# Substitutions in a minibinder against an addiction module antidote protein

The target is an addiction module antidote protein from Enterobacterales.

Target sequence: MKMFNPPHAGEVIAGIMEDLNIGIRELARALAIAPSTASRMVSGTTTITPEMAIKLAAVLGSTPEMWLRIQATYSLEKAQKNVDLSKLNTSYKPQPLNS

Starting binder sequence: MDELLELKEERYNRAQEIYENSSDGDPEELEKALEMLKEAREILRERREELRSEPETEENSEYLEAIAMLRAKIRRLMRRIERLLRRR

In silico complex, binder last:
Amino acid sequence: MKMFNPPHAGEVIAGIMEDLNIGIRELARALAIAPSTASRMVSGTTTITPEMAIKLAAVLGSTPEMWLRIQATYSLEKAQKNVDLSKLNTSYKPQPLNS
Amino acid sequence: MDELLELKEERYNRAQEIYENSSDGDPEELEKALEMLKEAREILRERREELRSEPETEENSEYLEAIAMLRAKIRRLMRRIERLLRRR
């Protein structure tokens, strides 16, 4: 399912924090990171790394793959606004077969 | 197909329309939009818990991801509407 204007991972994290009634300090302790790092992650100014995705899955649930896909979906939408495809050689792309 | 997810996305879109069309805001319309969003977000939370109690499948993982993303978008819109209501 494609979603317009997808959230960054920090927004998803913030929603879970509300469900659990925890703040930045509790999140940082649970993830074994500095409060400033937790704050930047929740505000969306940092990219979710595979290491962080593993920690998030262990602490907040779901899977590391889900956290990485959320980050990738957001990053891809942001990047698509700035990438000009018209100058690319697309001749290697497979063509749909009419069979 | 998850009809519940589609229905709640439609509620989000309607609330977004109310928010975008509110100049200095009819507080009654904004409060209605906020209530629709609160209800949708809670229903999605319940759906999430249902799916978490089921065996892990690729299809359920996709639904859980979509629910998490829609709930985050709903929260973002709720906060925007709440800020407008506080200006009164």
């Amino acid at each position: 399912m494609k979603m317009f204007n997808p959230p960054h991972a920090g927004e998803v994290i913030a929603g879970i924090m509300e469900d659990l009634n925890i703040g930045i300090r509790e999140l940082a302790r649970a993830l074994a990171i500095a409060p400033s790092t937790a704050s930047r992650m929740v505000s969306g100014t940092t990219t979710i790394t595979p290491e962080m995705a593993i920690k998030l899955a262990a602490v907040l649930g779901s899977t590391p793959e889900m956290w990485l896909r959320i980050q990738a979906t957001y990053s891809l939408e942001k990047a698509q606004k700035n990438v000009d495809l018209s100058k690319l050689n697309t001749s290697y792309k497979p063509q749909p077969l009419n069979s | 197909m998850d009809e519940l997810l589609e229905l709640k996305e439609e509620r989000y879109n309607r609330a977004q329309e109310i928010y975008e069309n509110s100049s200095d805001g009819d507080p009654e319309e904004l409060e209605k939009a906020l209530e629709m969003l609160k209800e949708a977000r809670e229903i999605l939370r319940e759906r999430r818990e249902e799916l978490r109690s089921e065996p892990e499948t690729e299809e359920n993982s996709e639904y859980l991801e979509a629910i998490a993303m829609l709930r985050a978008k709903i929260r973002r819109l709720m906060r925007r509407i709440e800020r407008l209501l506080r200006r009164r």

Every structure and binding outcome described here is a computational prediction, not a measurement.

## Design 1

Q: What does p.Glu56Met/p.Ala68Leu do to the starting binder?

A: Predicted binding is improved, making this the baseline. On binder helix 3, Ala68 only grazes target Val12, whereas Leu68 reaches target Val12, Ile16 and Met66, plausibly filling a hydrophobic patch. In the preceding loop, Met56 rests against target Ser62, where glutamate only brushed Thr63. Either substitution could contribute.

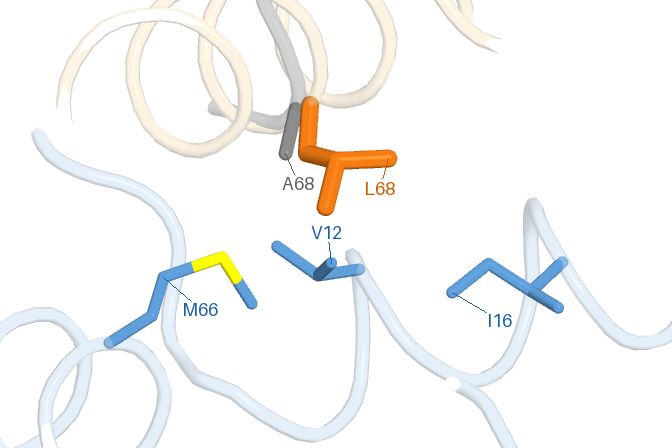
p.Ala68Leu beside target Val12, Ile16 and Met66, with the old side chain gray, the new one orange and target residues blue. Dashes in these pictures mark polar contacts in a single prediction; the text counts only contacts that most of the models share.

## Design 2

Q: How does p.Met56Glu/p.Met69Glu/p.Lys73Met compare with the baseline?

A: It is a poorer predicted binder. Glu56 loses target Ser62, although Met73 adds contact with target Met3. Glu69, on helix 3, still meets target Pro7 and Ile70, but placing a charge against these nonpolar residues may be costly.

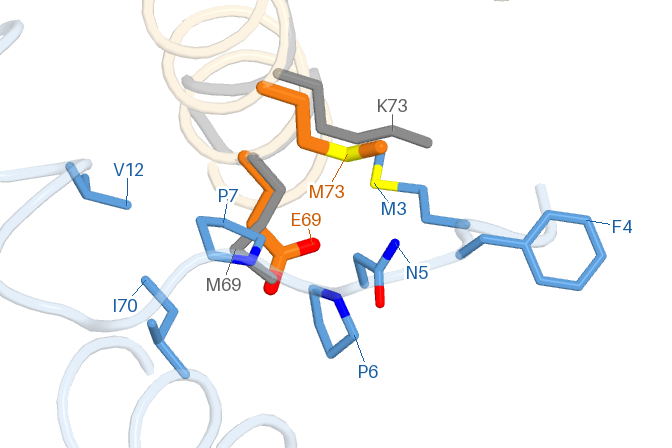
p.Met69Glu and p.Lys73Met near target Met3, Pro7 and Ile70.

## Design 3

Q: What follows from p.Asn13Tyr/p.Arg52Leu?

A: Predicted binding is stronger, and both substitutions enter the baseline. On helix 2, Leu52 settles against target Gly61, which arginine did not engage. Glycine leaves backbone exposed for a nonpolar side chain to cover, a possible source of the gain. Position 13, on helix 1, stays off the target.

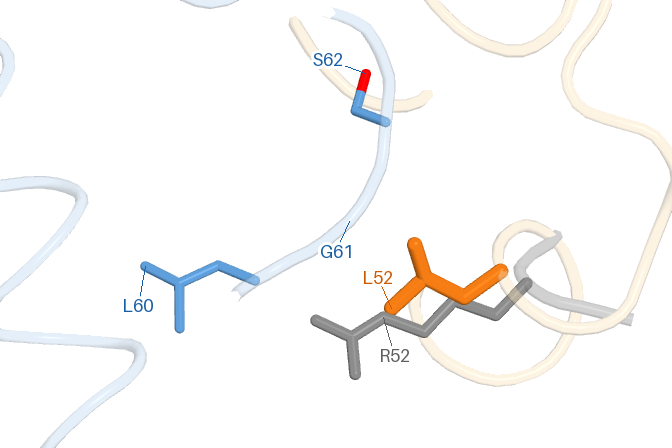
p.Arg52Leu beside target Leu60, Gly61 and Ser62.

## Design 4

Q: Does p.Glu29Lys/p.Met69Leu make a difference?

A: Predicted binding is essentially unchanged, so the baseline stays. Leu69 covers target Pro7 and Ile70 as methionine does, suggesting that either hydrophobic side chain serves. The charge reversal at binder position 29 lies outside the interface.

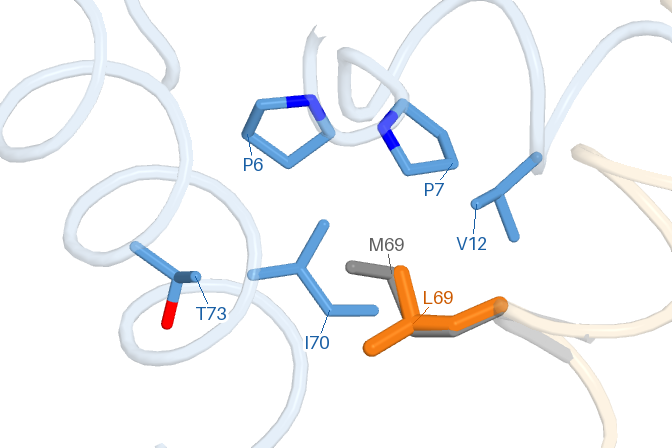
p.Met69Leu near target Pro7 and Ile70.

## Design 5

Q: What is the effect of p.Leu68Phe/p.Arg76His?

A: The pair is predicted to be deleterious. Phe68 keeps leucine's partners, but His76 gives up arginine's salt bridge to target Glu11 and its hydrogen bond to the target Asn5 backbone. The shorter, mostly neutral histidine is the likelier cause, though the bulkier ring at 68 may also matter.

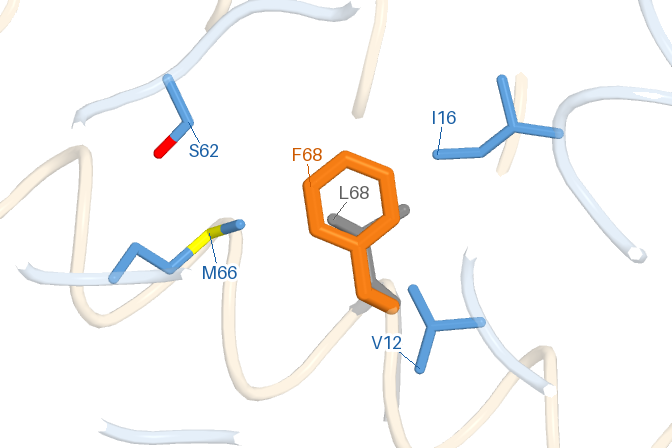
p.Leu68Phe against target Val12, Ile16 and Met66.

## Design 6

Q: How does the binder fare with p.Leu52Arg/p.Leu68Ala?

A: Predicted binding is reduced. Arg52 trades packing on target Gly61 for a hydrogen bond to the target Leu60 backbone, while Ala68 is too short for target Ile16 and Met66. This supports keeping the leucines, without separating their contributions.

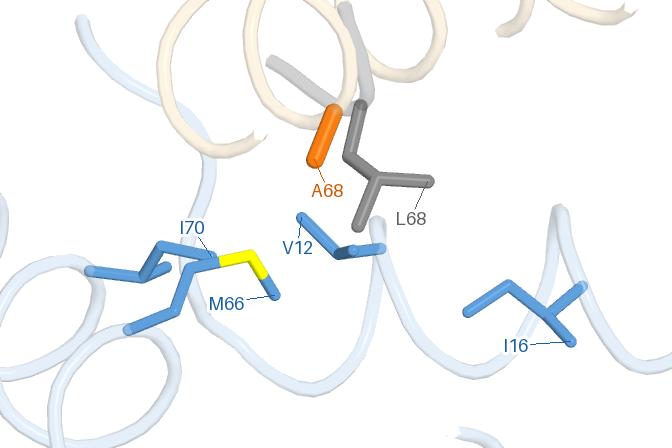
p.Leu68Ala near target Val12, Ile16 and Met66.

## Design 7

Q: What happens with p.Met56Leu/p.Glu62Lys/p.Ala72Gly?

A: The combination is predicted to be neutral and is not kept. Leu56 lies against target Thr63 instead of Ser62, and Lys62 drops a marginal contact with target Arg69. On helix 3, Gly72 loses most of alanine's packing on target Pro7, Glu11 and Val12. A new salt bridge from binder Arg75 to target Glu11 may compensate.

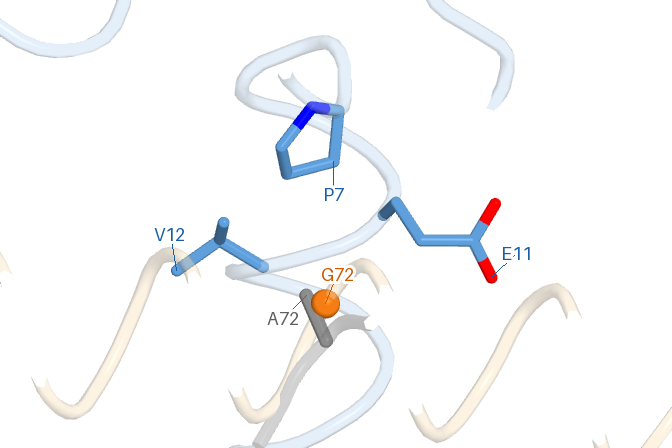
p.Ala72Gly facing target Pro7, Glu11 and Val12.

## Design 8

Q: Where does p.Arg41Gln/p.Leu52Met/p.Glu65Asp leave the binder?

A: Predicted binding is much weaker. On helix 3, Asp65 keeps the salt bridge to target Arg69 and contact with Met66, but loses glutamate's packing against Arg69 and Ile70. Met52 only skims the target loop around Gly61, and position 41 has no stable contact either way. Looser packing at 52 and 65 may explain the drop.

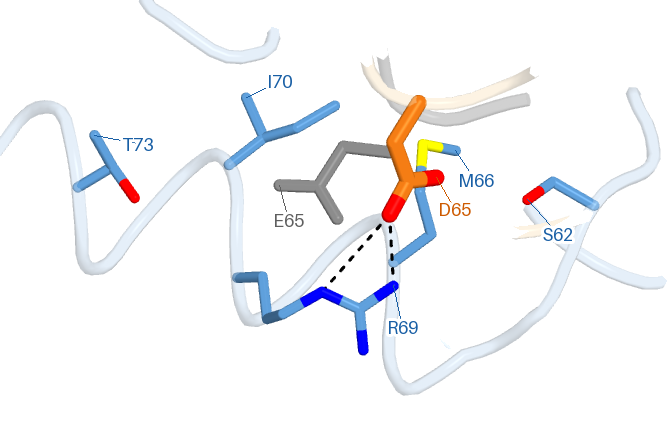
p.Glu65Asp near target Met66, Arg69 and Ile70.

## Design 9

Q: What comes of p.Tyr12Phe/p.Arg45Lys/p.Leu64Val?

A: This is a better predicted binder and becomes the baseline. Position 12 stays off the target, and Lys45 lies against target Asp19 as arginine did. The smaller Val64 keeps target Met66 but releases Ser62, which binder Leu52 now reaches. With binder Ala72 and Lys73 also losing contacts, the interface does not clearly explain the gain.

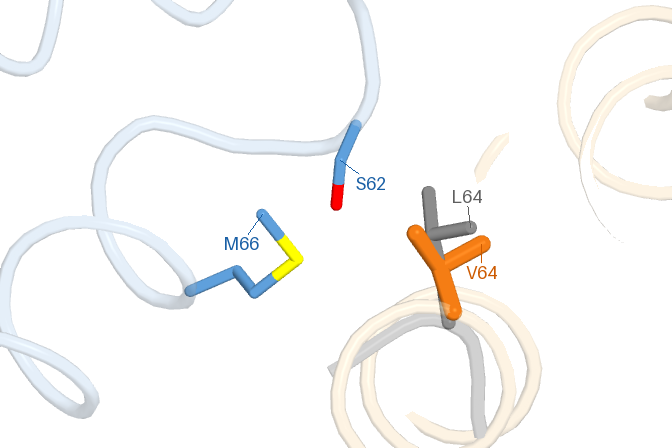
p.Leu64Val beside target Ser62 and Met66.

## Design 10

Q: Does p.Gln16Ala/p.Arg75Lys alter the picture?

A: Predicted binding holds about level, and the baseline stands. On helix 3, Lys75 preserves arginine's salt bridge to target Glu18, with less packing. Ala16 gains only a glancing contact with target Phe4.

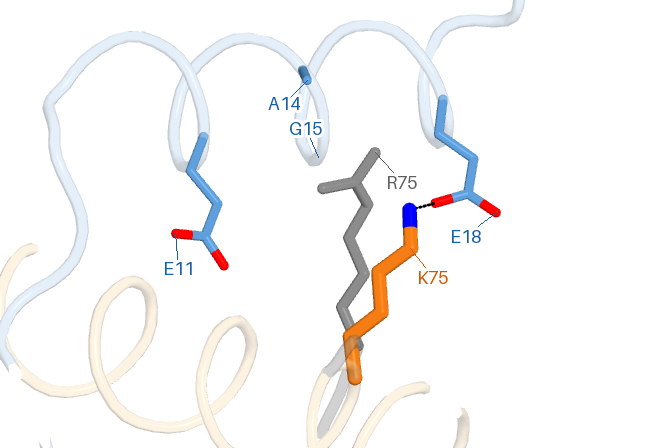
p.Arg75Lys near target Glu11 and Glu18.

## Design 11

Q: What does p.Ala66Asp/p.Ala72Arg do?

A: It is predicted to be strongly deleterious, and no reliable binding arrangement emerges. In the baseline, Ala72 sits against target Pro7, so a long, charged arginine probably cannot fit. Binder Ala66 has no target partner, but aspartate there could destabilize helix 3.

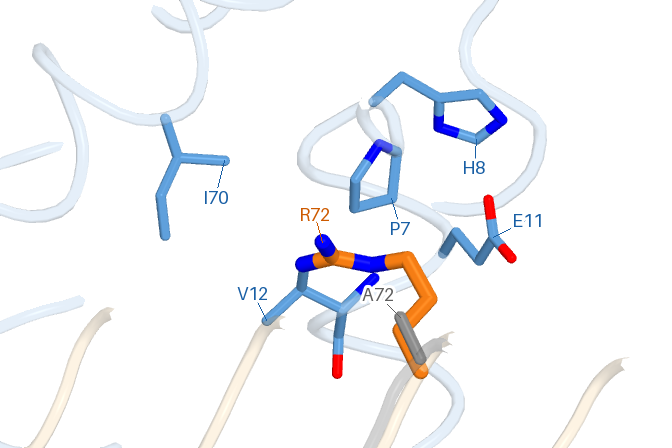
p.Ala72Arg laid onto the baseline's pose, near target Pro7, Glu11 and Val12.

## Design 12

Q: How does p.Glu9Ala/p.Leu52Ile/p.Arg75Ala perform?

A: Predicted binding is about the same, so nothing carries forward. Ile52 keeps target Gly61 but not Ser62, and position 9 remains off the target. Ala75 forfeits the salt bridge to target Glu18, suggesting that this pairing is dispensable here.

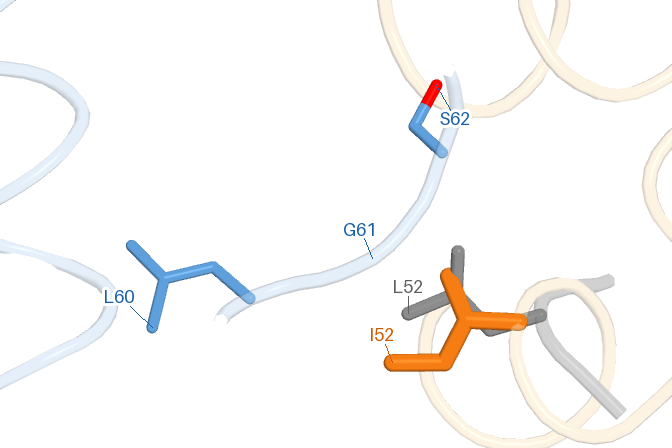
p.Leu52Ile beside target Gly61 and Ser62.

## Design 13

Q: Does p.Glu46Ala/p.Glu54Met matter?

A: The pair is predicted to be neutral and is left out. These acidic residues, on helix 2 and the following loop, make no lasting target contact, nor do their nonpolar replacements.

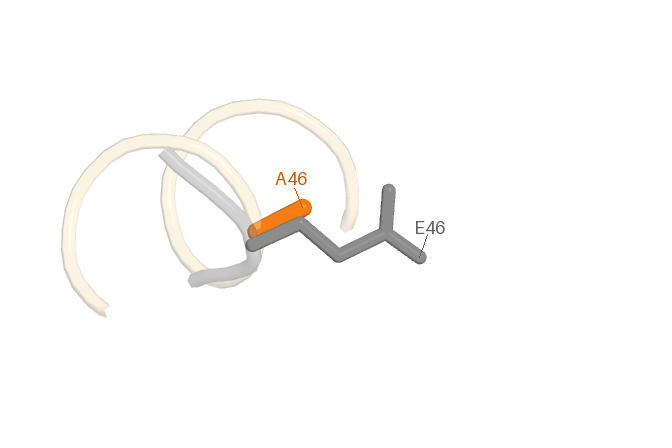
p.Glu46Ala, with no target residue close enough to draw.

## Design 14

Q: And p.Lys32Gly/p.Glu49Asp/p.Glu54Met?

A: Predicted binding is effectively unchanged, as is the baseline. None of these positions engages the target before or after. Glycine and aspartate generally suit helices poorly, but no cost shows here in helix 2.

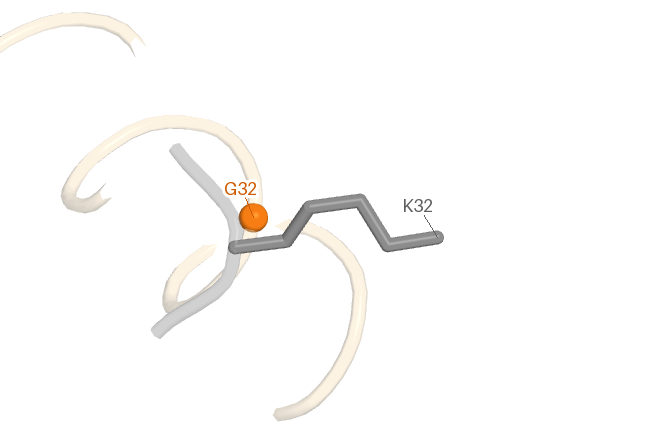
p.Lys32Gly, with no target residue within drawing range.

## Design 15

Q: What results from p.Asp24Pro/p.Glu62Asn?

A: The outcome is predicted to be neutral, and neither is retained. Asn62, on helix 3, hydrogen-bonds to target Arg69, which glutamate only grazed, but binder Ser61 loses its packing on target Thr63. Pro24 sits in a loop clear of the interface.

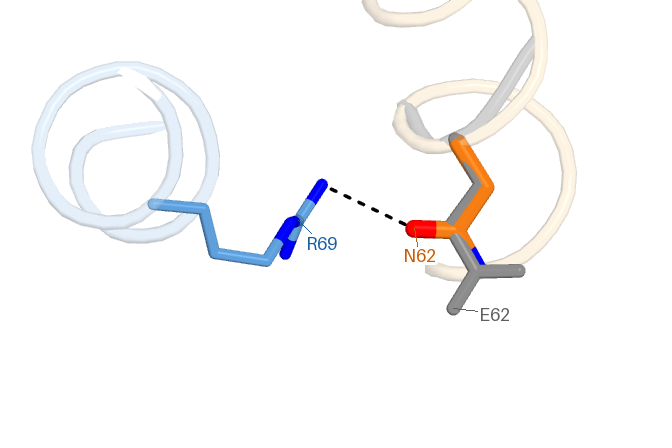
p.Glu62Asn beside target Arg69.

## Design 16

Q: How does p.Arg41Tyr/p.Met69Val/p.Met78Ile compare?

A: Predicted binding stays comparable, leaving the baseline in place. Val69 remains hydrophobic and holds target Pro7, though it falls short of Ile70. Tyr41 brushes target Gly15 and Glu18, and position 78 has no target partner.

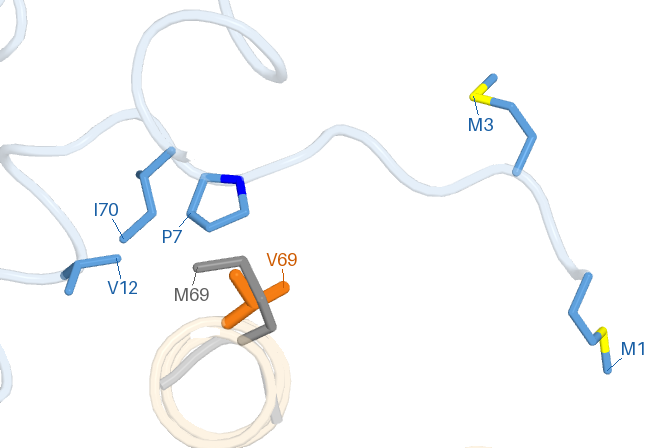
p.Met69Val near target Pro7 and Ile70.

## Design 17

Q: What changes with p.Glu20Met/p.Ser61Glu?

A: Predicted binding is weaker. On helix 3, Glu61 replaces serine's hydrogen bond to target Arg69 with a salt bridge and hydrogen-bonds to target Thr63, but it also approaches target Glu65, a like charge. Binder Leu52 loses its packing, and binder Arg48 its salt bridge to target Asp19. Repulsion and rearrangement may outweigh the new bonds. Position 20 stays off the target.

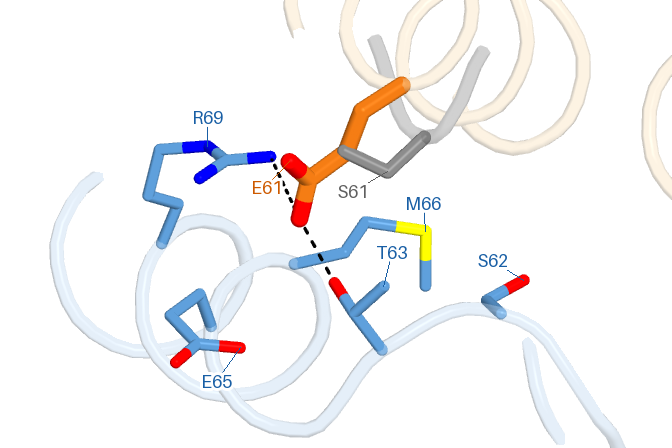
p.Ser61Glu among target Thr63, Glu65 and Arg69.

## Design 18

Q: What is the effect of p.Leu52Phe/p.Lys73Thr?

A: The result is a poorer predicted binder. Phe52 meets target Gly61 and Ser62 as leucine does, and Thr73 just reaches target Pro7, which lysine no longer contacts. The contacts offer no clear cause; the ring may fit less well, or threonine may weaken helix 3.

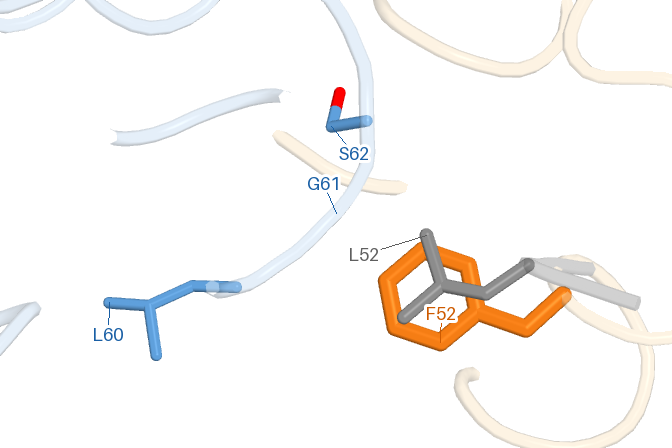
p.Leu52Phe beside target Gly61 and Ser62.

## What this target wants from a binder

Design 9 is the best overall and a far better predicted binder than the start. It carries p.Tyr12Phe/p.Asn13Tyr/p.Arg45Lys/p.Arg52Leu/p.Glu56Met/p.Leu64Val/p.Ala68Leu.

Final binder sequence: MDELLELKEERFYRAQEIYENSSDGDPEELEKALEMLKEAREILKERREELLSEPMTEENSEYVEAILMLRAKIRRLMRRIERLLRRR

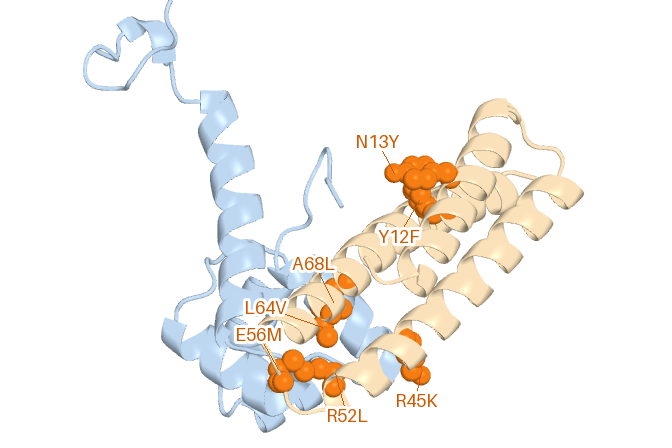
The final complex, with the target pale blue, the binder pale orange and side chains that differ from the start as orange spheres.

The predictions favor a hydrophobic center on binder helix 3: Leu68 against target Val12, Ile16 and Met66, Val64 against target Met66, and methionine, leucine or valine at 69 against target Pro7. Position 72 appears best kept small. Leucine or isoleucine at 52 and methionine or leucine at 56 cover the target loop from Gly61 to Thr63.

Around this center, the models favor binder Glu65 and Ser61 facing target Arg69, and binder Arg76 engaging target Glu11 and the Asn5 backbone. Binder Arg48 and Arg71 pair with target Asp19, though neither was substituted. Binder Arg75 and Arg79 pair with target Glu18, and Arg75 appears replaceable.

Because substitutions came in groups, the cautions are inferences. The predictions favor avoiding a bulky side chain at 72, a shortened one at 65, 68 or 76, glutamate at 61 or 69, and arginine, methionine or phenylalanine at 52.